Researcher: A glutamine on one of the target's helices stands out, with both chains of the starting antibody Fv gathered around it. The target is an N-acetyltransferase domain-containing protein from Porphyromonas, possibly just one domain of it.

Target sequence: MTQISTSPKIQTSISATDGRIALIAGDEELGYLTFRVTPTGVALAEHTFVQPEHEGKGYAGLLAKAFFELCAQRGLRVRPICPYIKAYIHRHPELESFLEG

Starting Fv: VH: EVQLVESGGGLVQPGGSLRLSCAASGFTFDDYSMSWVRQAPGKGLEWVANIYTGGSDTYYLDSLKGRFTISRDNAKNSLYLQMNSLRAEDTAVYYCARPELYSVMALDPWGQGTLVTVSS VL: DIQMTQSPSSLSASVGDRVTITCRASQGINKFLAWYQQKPGKAPKLLLYAAKYLQSGVPSRFSGSGSGTDFTLTISSLQPEDFATYYCQQSYRHPLTFGQGTKVEIK

Predicted starting complex, target first:
Amino acid sequence: MTQISTSPKIQTSISATDGRIALIAGDEELGYLTFRVTPTGVALAEHTFVQPEHEGKGYAGLLAKAFFELCAQRGLRVRPICPYIKAYIHRHPELESFLEG
Amino acid sequence: EVQLVESGGGLVQPGGSLRLSCAASGFTFDDYSMSWVRQAPGKGLEWVANIYTGGSDTYYLDSLKGRFTISRDNAKNSLYLQMNSLRAEDTAVYYCARPELYSVMALDPWGQGTLVTVSS
Amino acid sequence: DIQMTQSPSSLSASVGDRVTITCRASQGINKFLAWYQQKPGKAPKLLLYAAKYLQSGVPSRFSGSGSGTDFTLTISSLQPEDFATYYCQQSYRHPLTFGQGTKVEIK
């Protein structure tokens, strides 16, 4: 549905131990992805959520994309706990390069 | 259809300043990180700086930090490189390029480049 | 910083030859490696990414392999349009770094 006139934007919050990536359109949060960060620089991708009324629009994919881009930016390796992120890597096998060990 | 076009190169004296621009088209500029890469005449490629999609996360080659500033204007689909305190060793063709996640941050496409010459 | 060292720096070859170029990283970069082709006066062109994946529109005579520190670009049967300079590049960690280049010249 194109009723939202502004393009969705990524907002990222990251600390030494965890982080949250949100997809925002105007004042509405469409979905989010949460992860923890180990002392050795591994991001544990734990939960991906998209509001039910916004499912099927590719938003979880945008969250996953932003997550891997952040990992590239910050030198983080990935442990995919979240089923969506596991499936995402399967669809984009080149991203296996991000996996730890 | 995806295009990157650099401009703003030219001849400048040592200690001078120059601002390079890169106009992007054919893709959703806001969704991509962007890079500057340079190549001195007859030499290899050297990464200069990256700016990530939020615009606040920037990274530079250490020797250029403090002299060069990468920035972007998403409303104008434009990438910039502000170069201050220029030195002869900064003489190069400057390329803008687009990192792509699905190529594990490889650069595609590249612009045609703009020449910066720093000479007395 | 991760240094990328290409070998050889240049080579001479004939059309139809098999050409192999190597790239070594000073520390492990997993598969965060791309290969570029550059012709005189032109911008670089992406050939391969993630060590082995062929960029769209690149002929299948190009292939790549490797992980960790040692990487190889192979041209199985050199064509006239393949005479160029080739660069590897790591995207594993800032500062991003390129190899010094390998010039492939006609024999």

Modeller: That glutamine is target Q73, approached by VH Y52, D57 and Y59 and by VL H94. Numbering is sequential along each chain. Every structure and outcome here is a model's prediction, untested by experiment. Each step is compared with the template, the best design so far.

Researcher: Label VH G54D as a gain, a loss or neutral for binding.

Modeller: A predicted gain. This CDR-H2 glycine has no lasting contact, whereas aspartate hydrogen-bonds to the side chain and backbone of target T12, on a strand. Some contacts shift elsewhere, but the carboxylate plausibly gives the loop a new anchor. The mutation joins the template.

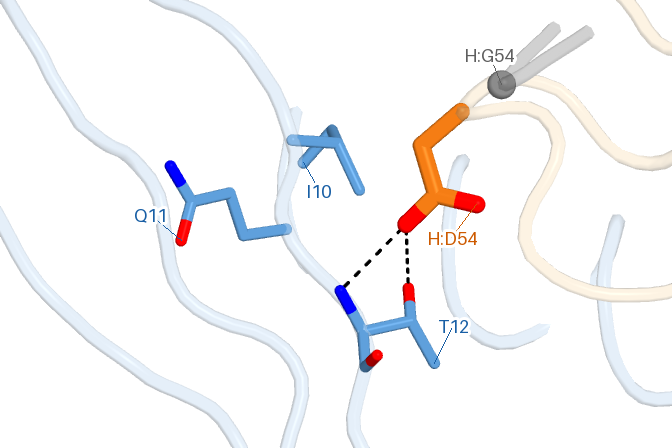
VH G54D beside target I10, Q11 and T12, with the old residue gray, the new one orange and the target blue. In every panel, a dashed line is a polar contact in that particular model; the text goes by what most predictions agree on, which may be fewer bonds.

Researcher: Is VH Y102W bad news for binding?

Modeller: Neither good nor bad, by prediction. In CDR-H3, tyrosine lies against target K65, H92, E94 and L95 and hydrogen-bonds to Y88. Tryptophan gives up that bond and the E94 contact but rests against Y88, apparently an even trade. Tyrosine stays.

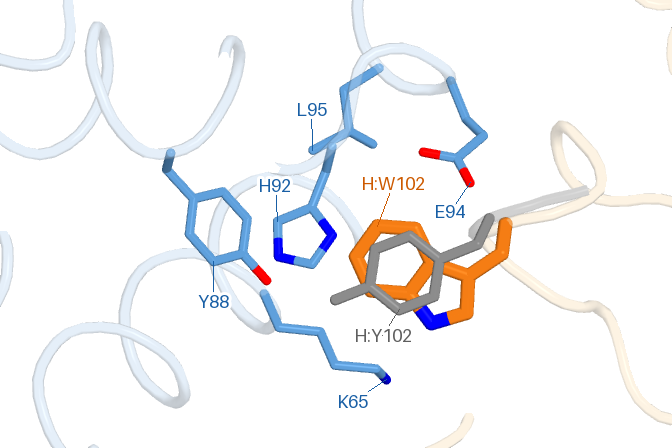
VH Y102W among target K65, Y88, H92, E94 and L95.

Researcher: True or false: with VH T58K, the Fv binds less well than the template.

Modeller: False; it is expected to bind about as well. Threonine and lysine both only graze target Q73 from CDR-H2, so the added charge seems to find no partner. The template is unchanged.

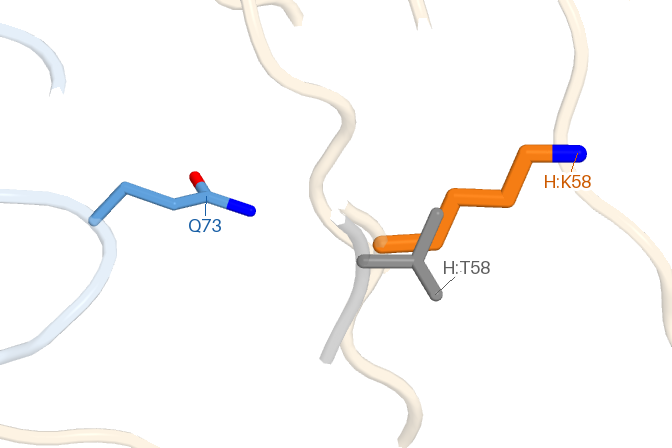
VH T58K near target Q73.

Researcher: Say whether VL H94P raises binding.

Modeller: It does in the model. The CDR-L3 histidine touches target Q73 and hydrogen-bonds to its backbone, while proline sits against R74 instead. Its rigid, nonpolar ring may steady the loop enough to outweigh the lost bond. The template now carries VH G54D + VL H94P.

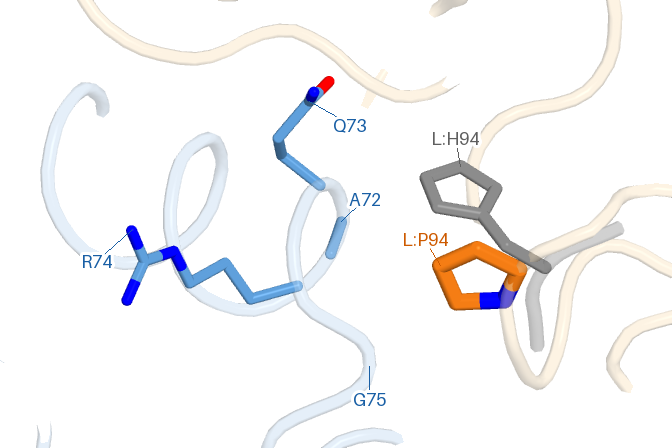
VL H94P beside target A72, Q73, R74 and G75.

Researcher: Would VH Y52N make the binder better?

Modeller: Probably not; the prediction is far worse. From CDR-H2, tyrosine spans target T12, E69, L70 and Q73 and hydrogen-bonds to the backbone of A66. Asparagine offers only a bond from its own backbone to Q73, and VH D57 loses packing too. A small amide evidently cannot fill the space between strand and helix, so tyrosine remains.

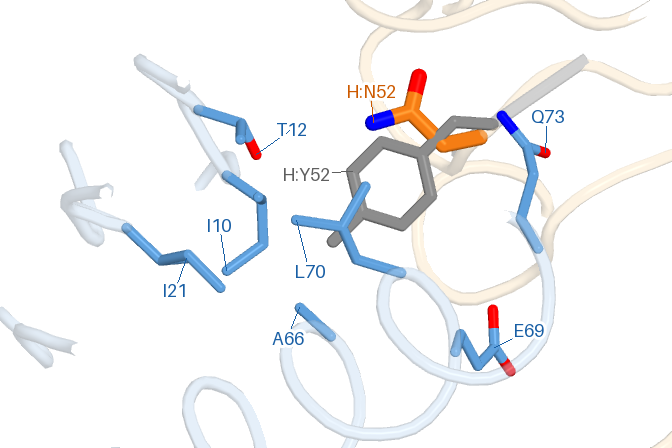
VH Y52N with target T12, A66, E69, L70 and Q73.

Researcher: Label VH D57E as a gain, a loss or neutral.

Modeller: A computed loss. This CDR-H2 aspartate hydrogen-bonds to target Q73, forms a salt bridge with R74 and nestles against both. Glutamate has the same charge but leaves those partners for I14. One extra methylene appears to put the carboxylate out of register, and the template keeps aspartate.

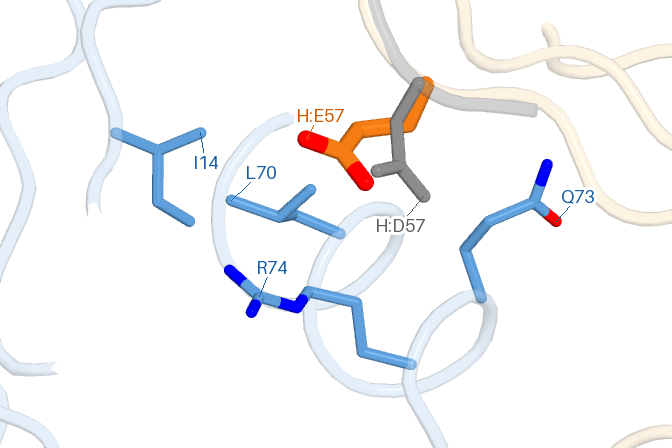
VH D57E with target I14, Q73 and R74.

Researcher: Is VH I51R bad news?

Modeller: Yes, very bad news for predicted binding. Both side chains scarcely reach target Q73, so the effect looks indirect. VH Y52 loses its contact with Q73, and VH S33 and T53 lose theirs with target E69. Isoleucine may support CDR-H2 from beneath in a way a long, charged residue cannot. It stays.

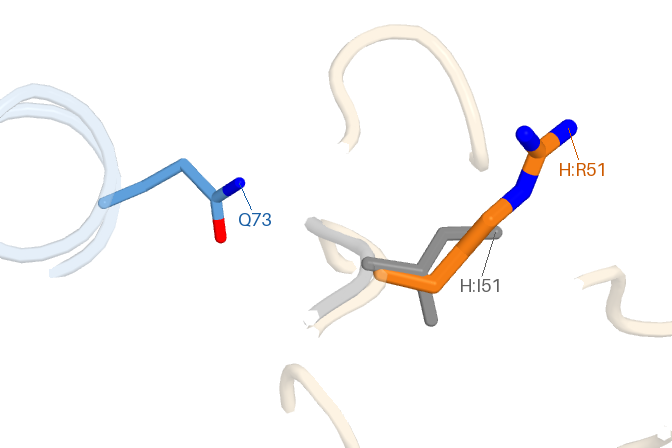
VH I51R near target Q73.

Researcher: True or false: VH L101D weakens binding.

Modeller: True, it is predicted to bind far less well. The CDR-H3 leucine fits among target F68, E69, L95 and F98, a largely hydrophobic patch. With aspartate, the model cannot place the Fv reliably. Burying a carboxylate there, next to another acid, is presumably costly. Leucine is retained.

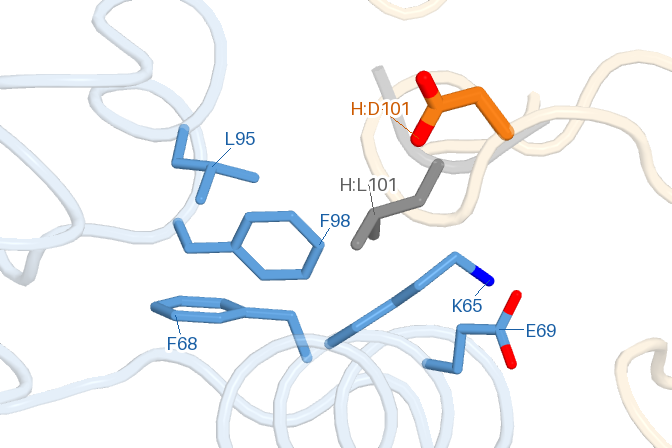
VH L101D with target K65, F68, E69, L95 and F98.

Researcher: Say whether VL P94G raises binding.

Modeller: It doesn't; it lowers the computed binding. Proline's contact with target R74 disappears, and glycine makes no lasting one. That suggests the ring itself is useful, through its surface, its stiffness or both. Proline stays.

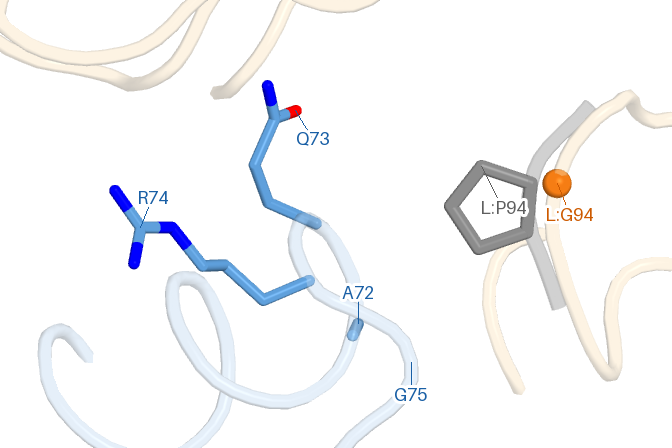
VL P94G beside target A72, Q73, R74 and G75.

Researcher: Would VL R93N improve the binder?

Modeller: Probably not; predicted binding looks unchanged. The CDR-L3 arginine hydrogen-bonds to the backbone of target G75 but sits near the equally positive R77. Asparagine just brushes G75. Losing a bond and relieving a repulsion may cancel out, and the template keeps arginine.

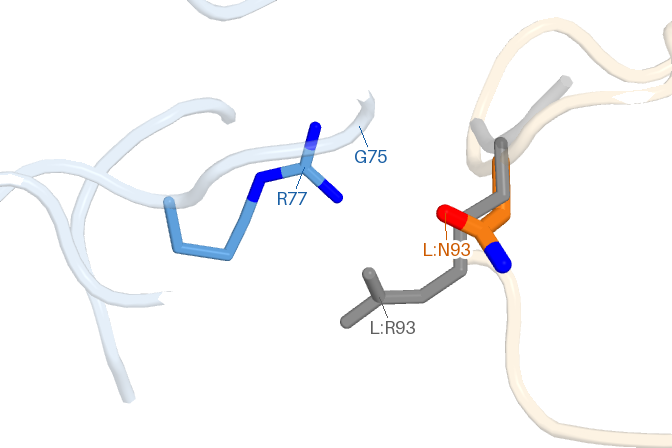
VL R93N near target G75 and R77.

Researcher: Label VH N50K as a gain, a loss or neutral.

Modeller: A large predicted loss. Asparagine, at the start of CDR-H2, has only a marginal contact with target Q73, and the lysine variant yields no dependable complex. The contacts don't explain this, though there may be no room for a long, charged side chain. Asparagine remains.

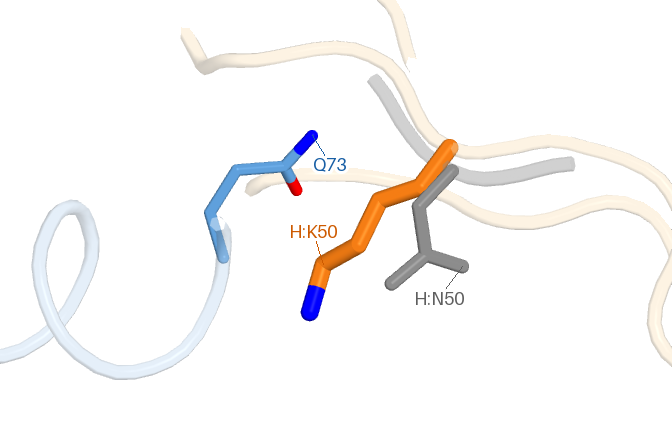
VH N50K near target Q73, with the variant overlaid on the template's pose.

Researcher: Is VH T58I bad news?

Modeller: Neither good nor bad in the model. Isoleucine skims target Q73 just as threonine does, and a new contact between VH Y59 and target R74 brings no clear benefit. With polar, charged and hydrophobic residues all alike here, the position looks tolerant. Threonine stays.

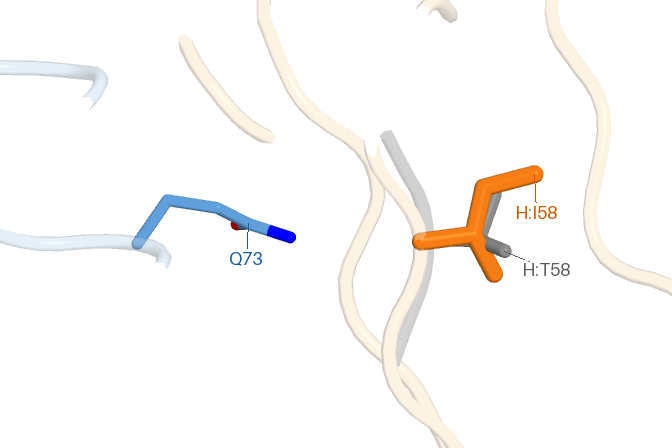
VH T58I near target Q73.

Researcher: True or false: with VH Y102M, the Fv no longer binds as well.

Modeller: False; it is modelled to bind about equally well. Methionine still meets target H92, E94 and L95, but loses the K65 contact and the hydrogen bond to Y88. Taken with tryptophan, this implies that a sizeable, mostly nonpolar side chain suffices, aromatic or not. The template keeps tyrosine.

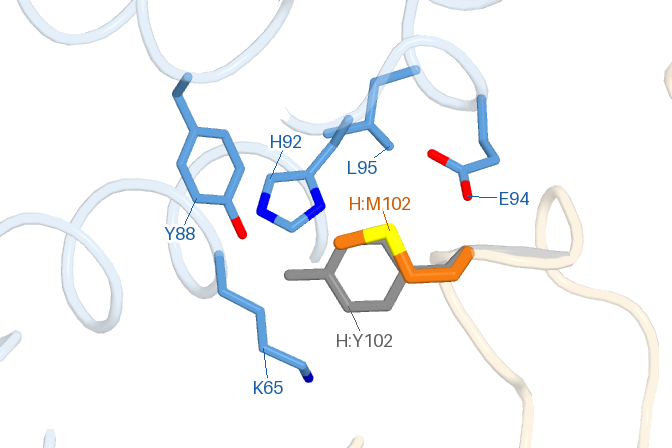
VH Y102M among target K65, Y88, H92, E94 and L95.

Researcher: Say whether VH T53S raises binding.

Modeller: It doesn't; predicted binding falls. In CDR-H2, threonine leans on target E69, which serine hardly reaches. VH S33 also loses its hydrogen bond to E69, and VH Y102 its contact with target L95. Removing the methyl group probably leaves too little side chain against the helix, and serine is not adopted.

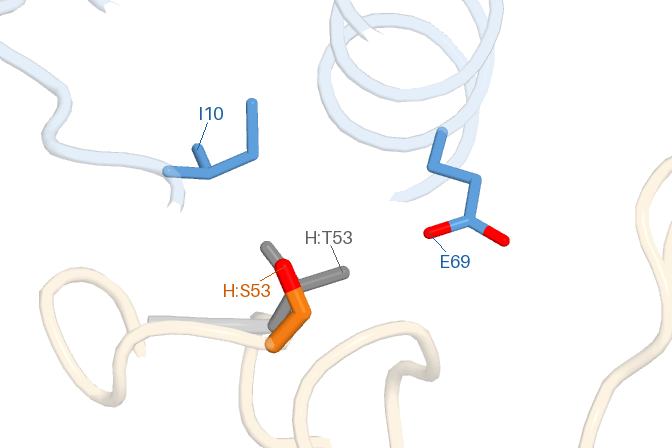
VH T53S near target I10 and E69.

Researcher: Would VH I51F make the binder better?

Modeller: Probably not; it looks far worse in the model. Phenylalanine has no stable target contact. Meanwhile VH D30 loses its salt bridge to target K9, VH S33 its bond to E69, and VH Y52 its contact with T12. Since arginine also fares badly, the likely problem is bulk disturbing the loops. Isoleucine stays.

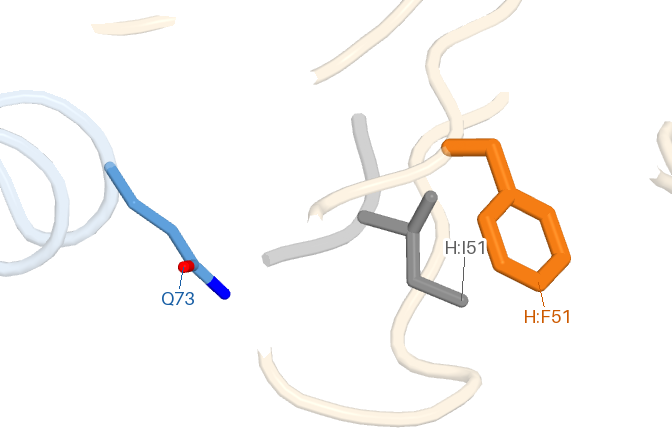
VH I51F near target Q73.

Researcher: Label VH Y32L as a gain, a loss or neutral.

Modeller: A large computed loss. This CDR-H1 tyrosine makes no persistent contact with the target, yet leucine leaves the binding pose uncertain. The contacts offer no explanation, although the ring might brace neighbouring loops. Tyrosine is kept.

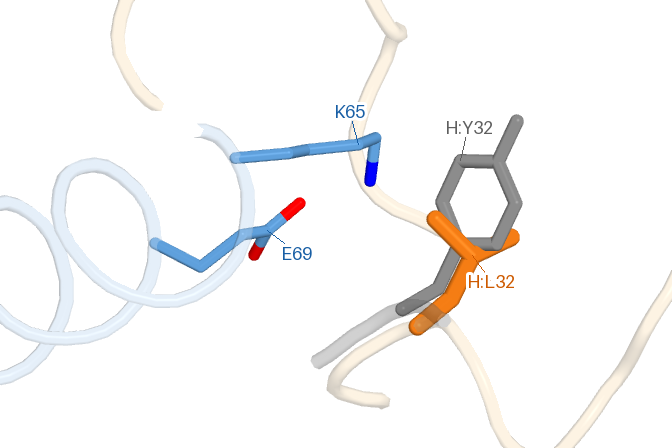
VH Y32L near target K65 and E69, with the variant overlaid on the template's pose.

Researcher: Is VH D54G bad news?

Modeller: Yes, the predicted drop is large. Returning to glycine removes the hydrogen bonding to target T12 and leaves only a faint touch on I10. VH Y52 and D57 also lose packing against target Q73, and VH T53 against E69. This supports the idea that aspartate anchors the whole loop, and it remains in the template.

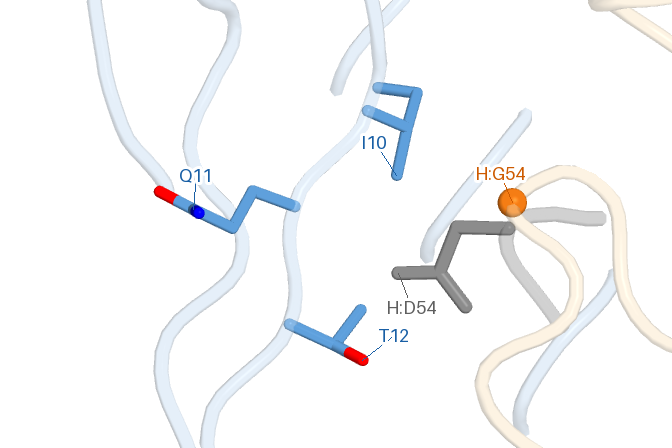
VH D54G beside target I10, Q11 and T12.

Researcher: True or false: with VH T53R, the Fv binds less well than the template.

Modeller: False; it is predicted to bind better. Where threonine simply rests on target E69, arginine forms a salt bridge with it and lays its long chain against I10. That seems to outweigh the nearby positive charge of target K65 and the loss of hydrogen bonds from VH S33 to E69 and from the VH D31 backbone to K65. The mutation is carried forward.

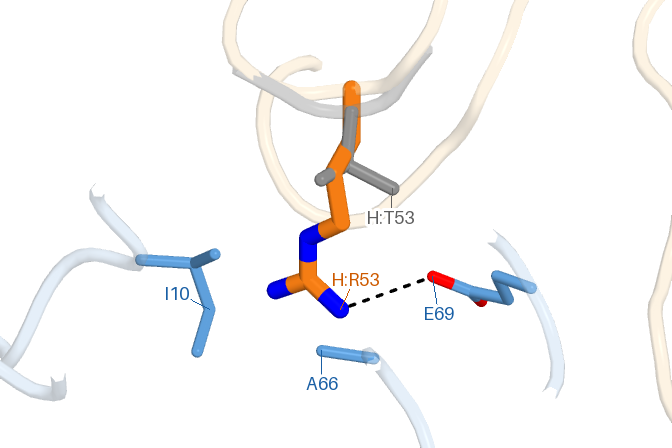
VH T53R with target I10, A66 and E69.

Researcher: Which design comes out best overall?

Modeller: The one with VH T53R + VH G54D + VL H94P. It is predicted to bind far better than the start, and its interface is modelled with confidence.

Final Fv: VH: EVQLVESGGGLVQPGGSLRLSCAASGFTFDDYSMSWVRQAPGKGLEWVANIYRDGSDTYYLDSLKGRFTISRDNAKNSLYLQMNSLRAEDTAVYYCARPELYSVMALDPWGQGTLVTVSS VL: DIQMTQSPSSLSASVGDRVTITCRASQGINKFLAWYQQKPGKAPKLLLYAAKYLQSGVPSRFSGSGSGTDFTLTISSLQPEDFATYYCQQSYRPPLTFGQGTKVEIK

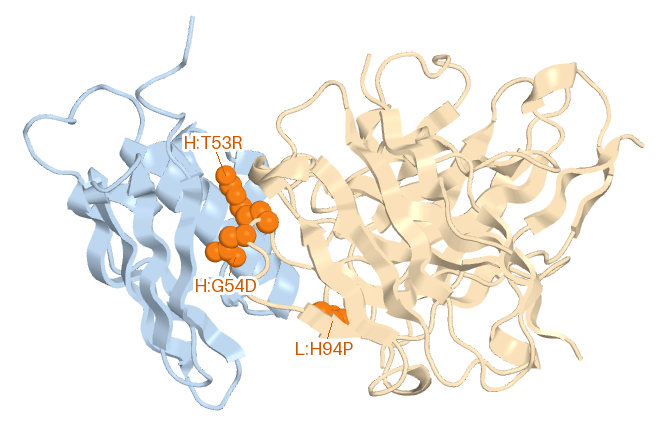
The final complex, with the target pale blue, the Fv pale orange and the side chains that differ from the start as orange spheres.

Researcher: What does this target want from a binder?

Modeller: The predictions favor a CDR-H2 that grips strand and helix together. That means a broad aromatic residue at VH 52, arginine at VH 53 for target E69 and I10, aspartate at VH 54 for T12, and a short acid at VH 57 for Q73 and R74. In CDR-H3, they favor hydrophobic leucine at VH 101 against target F68, L95 and F98, while VH 102 accepts several large, mostly nonpolar residues. At VL 94, proline beside target R74 is preferred to histidine or glycine. VH 58 and VL 93 appear to leave some freedom.

They argue against shrinking VH 52, 53 or 54, lengthening the acid at VH 57, or putting an acid at VH 101. They also favor leaving VH Y32, N50 and I51 alone, because these residues have little or no contact with the target, yet every replacement tried there sharply lowers predicted binding.